Engineer: The target is a DUF2442 domain-containing protein from Bacteria, and the sequence may be one domain of it. Target sequence: MKLINIEPRNDYILRIYLDDNSVVDFDVKAELERIPCYKSLYDKALFNAVQFKNKRVFWNDQCDFHLDQILERGRVVG
The binder is an 80-residue minibinder. Starting design: GILSFEERLELYRRAVETVDEFIRRNPRAEEDDIEYLEEKLRVMKRLIIEMAKAGYPEAEMLHEQFLVKLEQVYRLMGLN

Predicted structure:
Amino acid sequence: MKLINIEPRNDYILRIYLDDNSVVDFDVKAELERIPCYKSLYDKALFNAVQFKNKRVFWNDQCDFHLDQILERGRVVG
Amino acid sequence: GILSFEERLELYRRAVETVDEFIRRNPRAEEDDIEYLEEKLRVMKRLIIEMAKAGYPEAEMLHEQFLVKLEQVYRLMGLN
Repeated sequence: MKLINIEPRNDYILRIYLDDNSVVDFDVKAELERIPCYKSLYDKALFNAVQFKNKRVFWNDQCDFHLDQILERGRVVG
Repeated sequence: GILSFEERLELYRRAVETVDEFIRRNPRAEEDDIEYLEEKLRVMKRLIIEMAKAGYPEAEMLHEQFLVKLEQVYRLMGLN
């Protein structure tokens, strides 16, 4: 399973598009409550600059998620 | 901005936690997992070096912990 695209959305949601045509919404705001050291992501300009490569979703070398974490806690929306 | 010792330690602990979570879920690393794991190891090492340069004695203990984690990750990749 591979990421095709990511759309940052309002309220710190990432919409994740996968190669099986599924769509997953990942609530990063909830993750920031669990991971206080990622608090820089409250900056909307940084949050909106999200990138991905392979199974890594990242903003910088400190703030990232693995696709498995997204699939575990994300919500399938399409 | 310049990170405090506590902020660096929190980021180090987060990196350790993500590696531990990965190891728990995955009996072996696949090719497309290698970049994620290598980045985590790089971040851990960078943070230890920064703490050592700032004169924090804790850096030595964290380096010993890092070496254990490095071996665990290499084993997961089949690189014993």
Every structure and every binding outcome discussed here is computed from a modelled interface, not measured.

Engineer: The first variant pairs p.Glu10Gln on the binder's helix 1 with p.Tyr36Phe on its helix 2. Is it predicted to be a poorer binder of the target than the working design?

Analyst: No, a better binder is predicted, so both replacements are carried forward. Residue 10 only grazes the target's Cys37 before and after. Tyr36 lies against the target's Arg56 and His66; Phe36 keeps both and adds Phe65. A purely nonpolar ring probably suits that patch, though the pair doesn't prove which replacement helps.

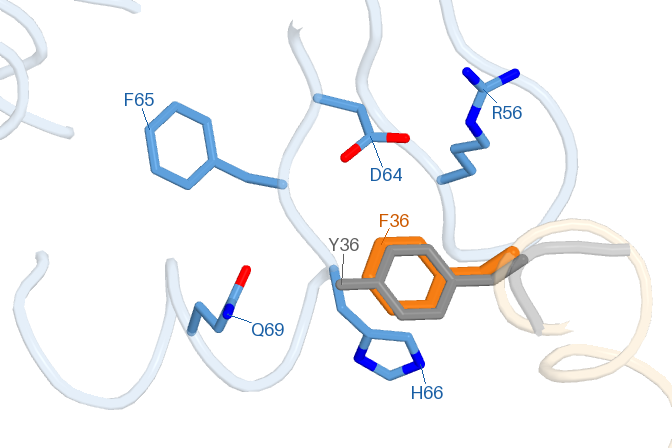
Close-up of p.Tyr36Phe, with the old side chain in gray, the new one in orange and the target's Arg56, Asp64, Phe65, His66 and Gln69 in blue. Dashes in these pictures mark polar contacts in a single prediction; the text follows the consensus of the predictions, so the two can differ.

Engineer: Next, p.Arg14Asp on helix 1 comes with p.Glu35Asp on helix 2. Can I order it without worrying about losing predicted binding?

Analyst: No, binding is predicted to drop by a large margin, and the working design stays. Arg14 lies along the target's Ile35, Cys37 and Tyr38 and hydrogen-bonds to Tyr38, while Glu35 forms a salt bridge with Lys53. In the variant, the model can't place either new side chain reliably. Both are shorter than what they replace, which may cost reach, but the two effects can't be separated.

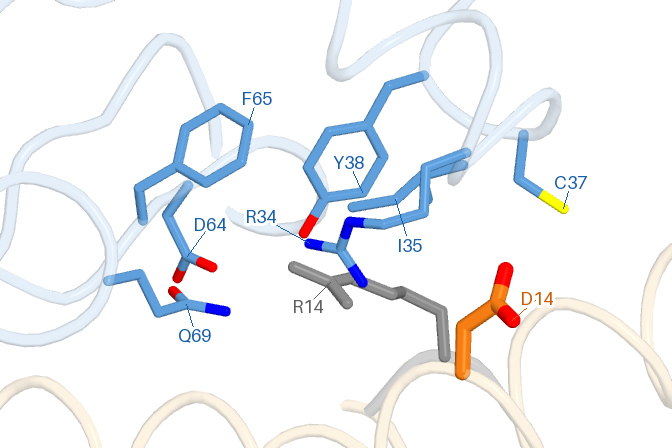
Close-up of p.Arg14Asp with the target's Arg34, Ile35, Cys37, Tyr38, Asp64, Phe65 and Gln69.

Engineer: Now a single replacement on helix 2, p.Glu35Arg. Is predicted binding worse or better?

Analyst: Worse, so it is set aside. Glu35 pairs with the target's Lys53, and Arg35 finds no stable partner. Asp32 and Lys40 of the binder also lose packing, against Lys55 and Asp64. The likely reason is charge: a positive side chain doesn't suit a spot facing a lysine.

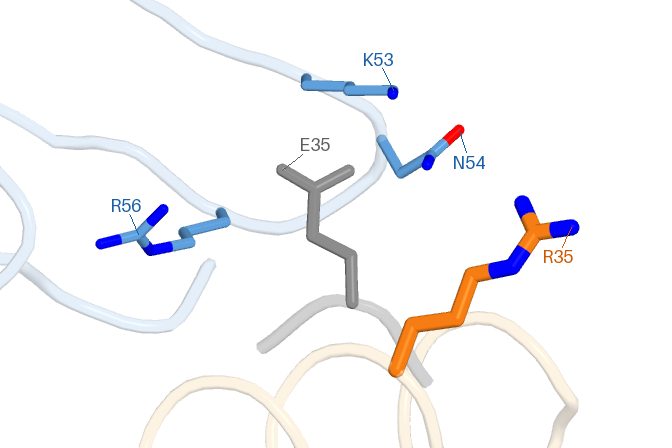
Close-up of p.Glu35Arg with the target's Lys53, Asn54 and Arg56.

Engineer: Back on helix 1, p.Phe22Leu. Is this variant expected to bind more poorly than the working design?

Analyst: No, it is expected to bind better, and Leu22 joins the working design. Both side chains rest on the target's His66, so the direct contact hardly changes. Elsewhere, Thr18 gains a hydrogen bond to Gln69, Phe36 reaches Asp64 and Glu39 pairs with Arg56, while Glu35 no longer packs against Lys53. The smaller side chain perhaps lets its neighbors settle better.

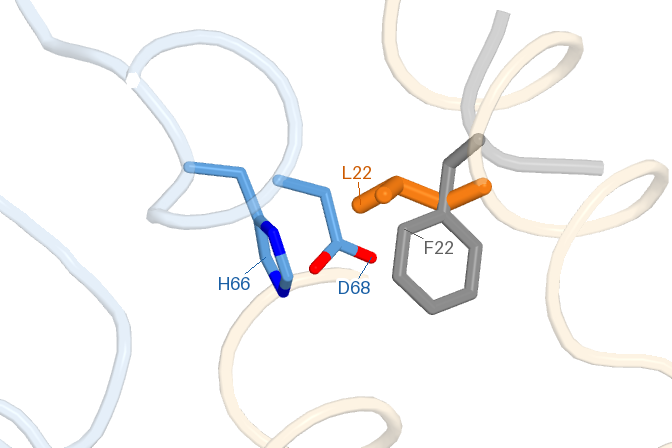
Close-up of p.Phe22Leu with the target's His66 and Asp68.

Engineer: Then p.Leu22Phe, which restores the earlier residue, together with p.Val43Ile on helix 2. Can I order this pair and expect binding to hold?

Analyst: Yes, binding is predicted to hold about steady, but with no gain the working design is unchanged. Phe22 still covers His66. Val43 touches the target's Asp61, and Ile43 adds Gln62, as its larger side chain might allow. Thr18 loses its hydrogen bond to Gln69, while Asp32 pairs with Lys55. Gains and losses may cancel, so neither replacement can be judged alone.

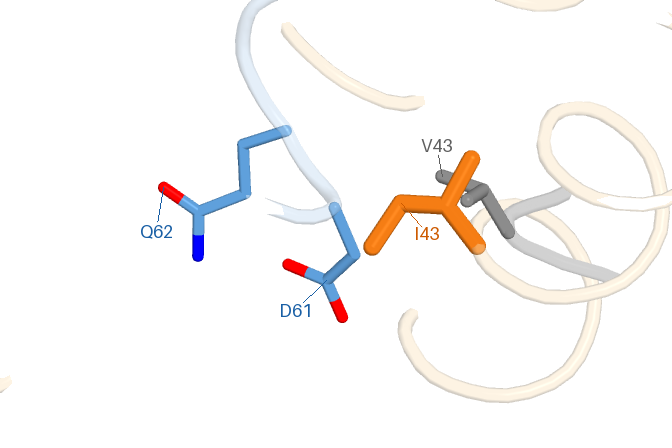
Close-up of p.Val43Ile with the target's Asp61 and Gln62.

Engineer: The next variant has p.Leu11Ile on helix 1 and p.Asp32Asn on helix 2. Does the prediction get worse or better?

Analyst: Worse, and neither is kept. Leu11 packs against the target's Cys37, Tyr38 and Gln62; Ile11 loses Tyr38. Asp32 sits against Asn54 and Lys55, and Asn32 holds neither steadily. Losing a negative charge beside Lys55 is a plausible cost, but the leucine change could contribute too.

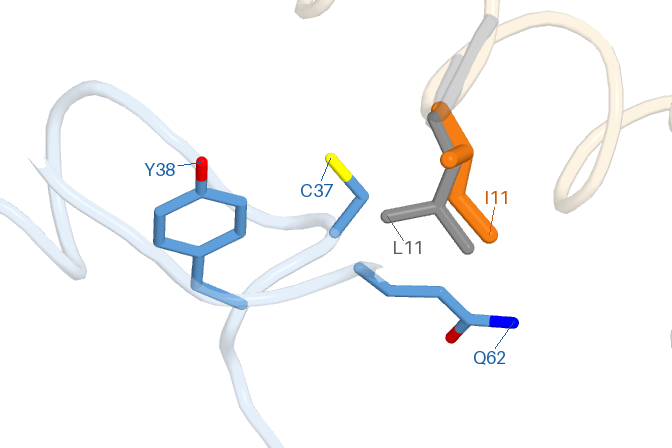
Close-up of p.Leu11Ile with the target's Cys37, Tyr38 and Gln62.

Engineer: Two more on helix 2: p.Asp32Lys and p.Arg46Asn. Is that variant a poorer binder by prediction?

Analyst: Yes, a poorer binder, so the working design stands. Lys32 loses the contacts with the target's Asn54 and Lys55, and Asn46 loses the salt bridge Arg46 makes with Asp61. Charge offers a reason for both: lysine would repel Lys55, and neutral asparagine can't pair ionically with Asp61. How the loss divides between them is unknown.

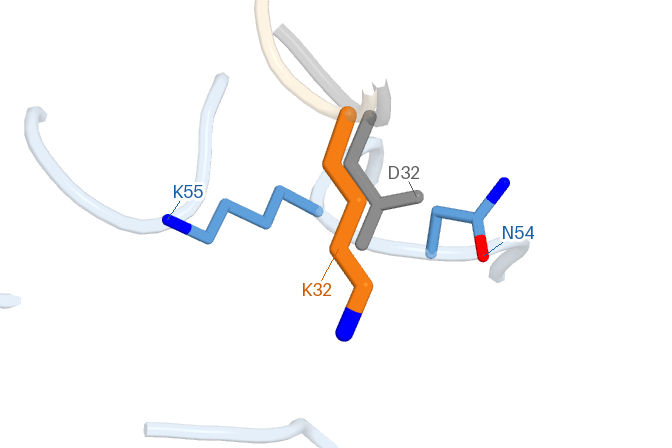
Close-up of p.Asp32Lys with the target's Asn54 and Lys55.

Engineer: Position 14 on helix 1 again, now alone: p.Arg14Pro. Can I order it without expecting a loss?

Analyst: No, a large drop is predicted, and Arg14 stays. It lies along the target's Ile35, Cys37 and Tyr38, with a hydrogen bond to Tyr38. The model has no reliable placement for Pro14. Proline is short, can't offer arginine's hydrogen bonds and tends to disrupt a helix, so the loss is unsurprising.

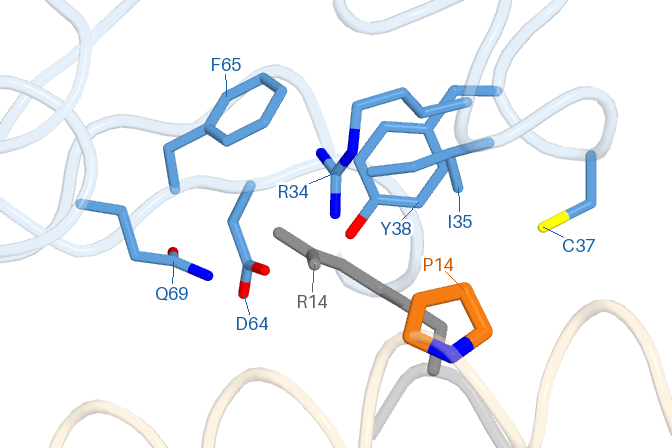
Close-up of p.Arg14Pro with the target's Arg34, Ile35, Cys37, Tyr38, Asp64, Phe65 and Gln69.

Engineer: A milder choice at the same place is p.Arg14Asn. Worse or better, by prediction?

Analyst: Much worse, so arginine remains. Asn14 still touches the target's Ile35 and Cys37 and still hydrogen-bonds to Tyr38, but no longer packs against Tyr38. Thr18 also loses its hydrogen bond to Gln69. Arginine's greater length probably matters, though the surviving contacts don't fully account for so large a drop.

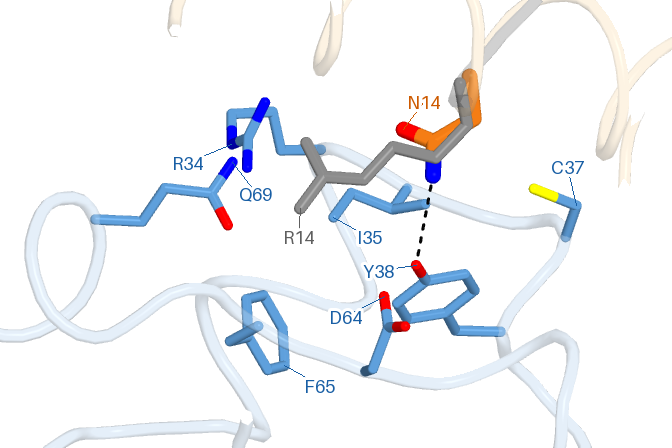
Close-up of p.Arg14Asn with the target's Arg34, Ile35, Cys37, Tyr38, Asp64, Phe65 and Gln69.

Engineer: Helix 1 again, with p.Gln10Glu and p.Arg25Lys together. Is the variant modelled as a poorer binder than the working design?

Analyst: No, it is modelled as roughly equivalent, so nothing is carried forward. Glu10 packs against the target's Cys37 just as Gln10 does. Arg25 forms a salt bridge with Glu72 and hydrogen-bonds to the backbone of Asp68; Lys25 keeps only the salt bridge. Keeping the positive charge may be enough here.

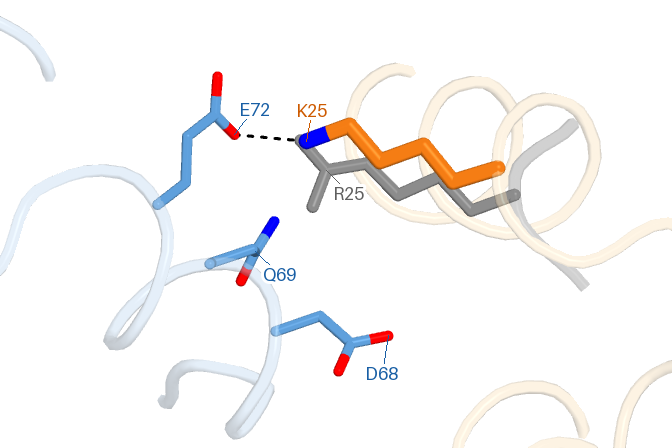
Close-up of p.Arg25Lys with the target's Asp68, Gln69 and Glu72.

Engineer: And p.Arg25Lys by itself? Can I order that and expect binding to hold?

Analyst: Yes, binding is again predicted to stay about level, and the working design keeps Arg25. The contacts change as before: the salt bridge with the target's Glu72 survives, and the hydrogen bond to Asp68's backbone goes. That bond seems to add little, and either positive side chain appears to serve.

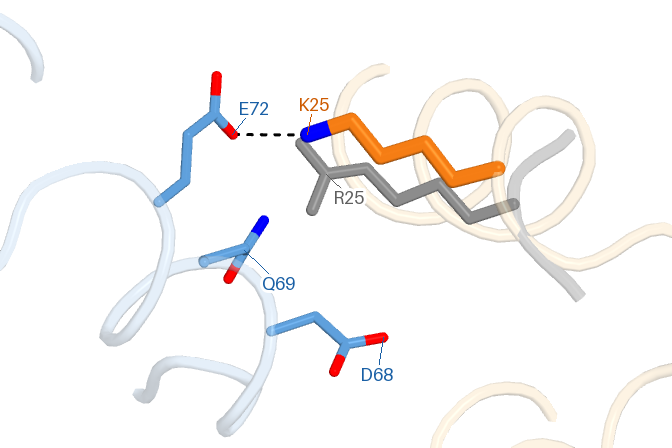
Close-up of p.Arg25Lys, made alone, with the target's Asp68, Gln69 and Glu72.

Engineer: Now p.Glu7Ala on helix 1 with p.Phe36Leu on helix 2. Does predicted binding get worse or better?

Analyst: Much worse, and both are dropped. Glu7 pairs with the target's Lys39, which alanine can't do. Phe36 covers Arg56, Asp64, Phe65 and His66, whereas Leu36 keeps only Arg56. Losing a charge pair and an aromatic ring could each hurt, and this variant doesn't say which weighs more.

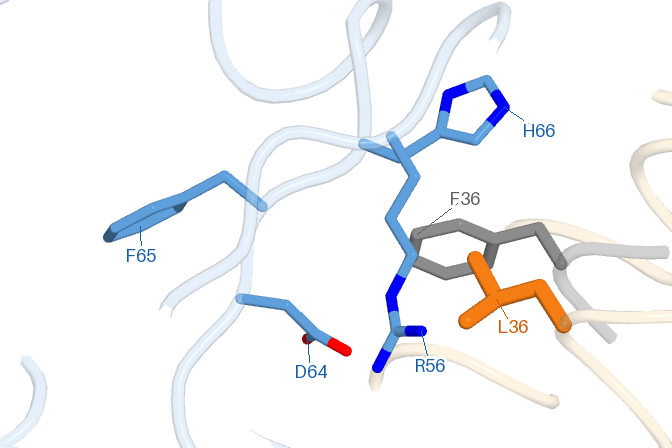
Close-up of p.Phe36Leu with the target's Arg56, Asp64, Phe65 and His66.

Engineer: Take position 36 alone, putting tyrosine back: p.Phe36Tyr. Is it predicted to be the poorer binder?

Analyst: Yes, poorer by a wide margin, so Phe36 stays. Tyr36 gains hydrogen bonds to the target's Asp64 and to His66's backbone but loses its packing on Phe65. The added hydroxyl is polar, and next to Phe65 that probably costs more than the new bonds return.

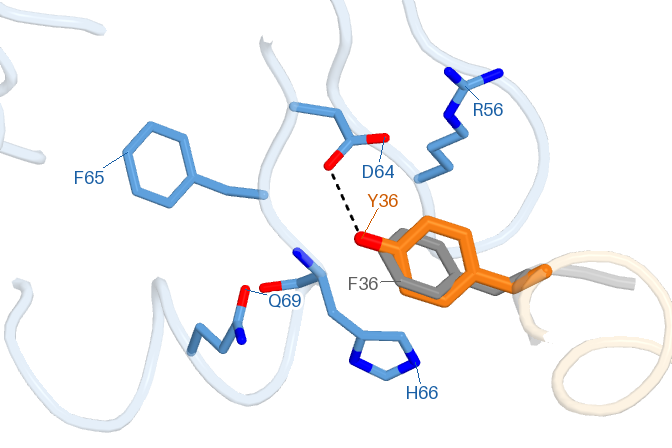
Close-up of p.Phe36Tyr with the target's Arg56, Asp64, Phe65, His66 and Gln69.

Engineer: And p.Phe36Leu, this time without the change at position 7? Can I order it safely?

Analyst: No, a large loss of binding is predicted, and phenylalanine stays. Leu36 keeps the target's Arg56 and His66 but gives up Asp64 and Phe65. Leucine is nonpolar too, so the missing piece is probably the aromatic ring and its breadth. This replacement alone is enough for a large drop.

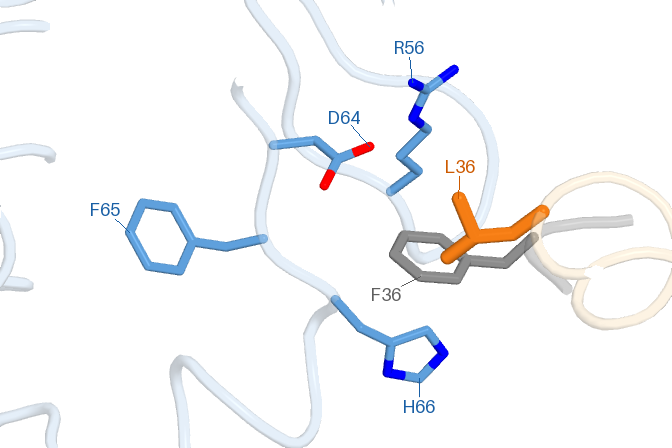
Close-up of p.Phe36Leu, made alone, with the target's Arg56, Asp64, Phe65 and His66.

Engineer: Further along helix 2, p.Glu39Arg reverses a charge. Is the prediction worse or better?

Analyst: Better, and Arg39 enters the working design. Glu39 pairs with the target's Arg56 but sits near the like-charged Asp61. Arg39 still packs against Arg56, now with like charges close together. Relief from Asp61 may help, but losing the salt bridge argues the other way, so the contacts don't settle the cause.

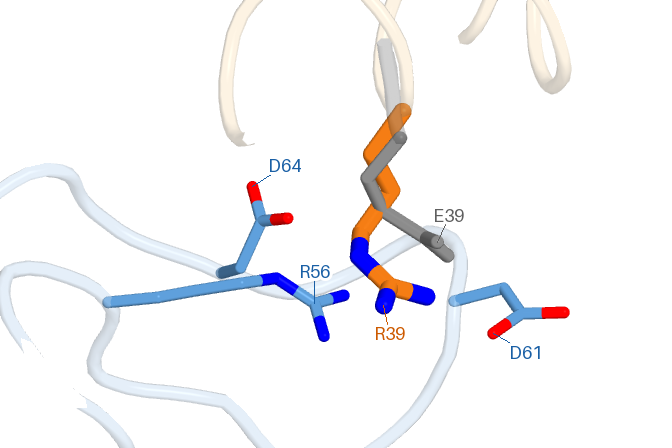
Close-up of p.Glu39Arg with the target's Arg56, Asp61 and Asp64.

Engineer: On helix 1, p.Thr18Ser. Is this variant expected to be a poorer binder than the working design?

Analyst: Yes, a poorer one, so Thr18 stays. Both residues hydrogen-bond to the target's Gln69, and Glu35 even gains a hydrogen bond to Asn54. The contacts don't explain the loss; serine's missing methyl group is one possible factor.

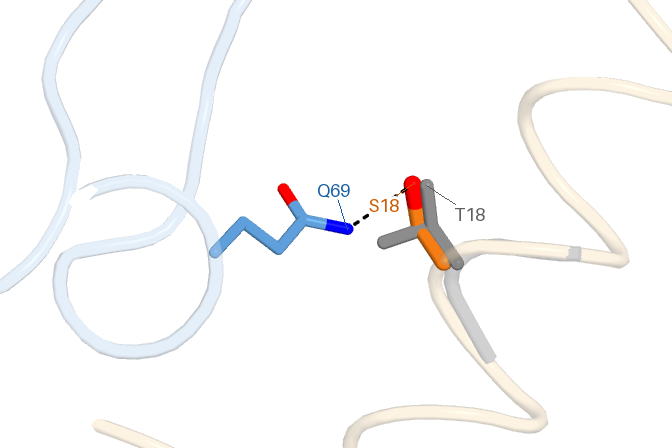
Close-up of p.Thr18Ser with the target's Gln69.

Engineer: Where does that leave the working design?

Analyst: The best design carries p.Glu10Gln, p.Phe22Leu, p.Tyr36Phe and p.Glu39Arg, and is predicted to bind far better than the start. Final sequence: GILSFEERLQLYRRAVETVDELIRRNPRAEEDDIEFLERKLRVMKRLIIEMAKAGYPEAEMLHEQFLVKLEQVYRLMGLN

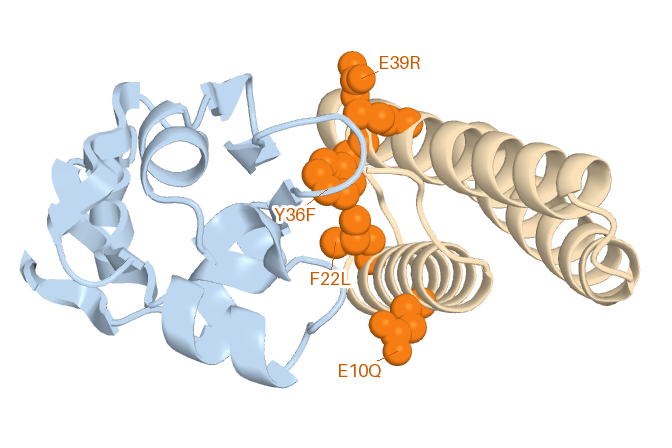
The whole final complex, with the target in pale blue, the binder in pale orange and the side chains that differ from the start as orange spheres.

Engineer: So what does this target want from a binder?

Analyst: The predictions favor two anchors above all. Position 36 wants phenylalanine against the target's Arg56, Asp64, Phe65 and His66: tyrosine and leucine each cost a lot when tried alone. Position 14 wants arginine along Ile35, Cys37 and Tyr38; proline and asparagine alone both fare far worse, as does aspartate in a pair.

Around them, charge should complement the target. Position 35 favors glutamate facing Lys53, not arginine. Position 32 probably wants aspartate near Lys55, and position 46 arginine near Asp61, though their replacements were only tested in pairs. Position 25 needs a positive side chain for Glu72, and lysine does about as well as arginine. Position 39 is a caution: arginine is favored there despite facing Arg56, so simple charge matching isn't a complete guide.

Smaller preferences are threonine at 18, and leucine at 22 over His66, where phenylalanine may be tolerable. Leucine at 11 looks sensible, but isoleucine was only tried alongside another change. Position 10 seems indifferent to glutamine or glutamate. What the predictions most advise against is shortening Arg14, or trading Phe36's ring for extra hydrogen bonds or a smaller side chain.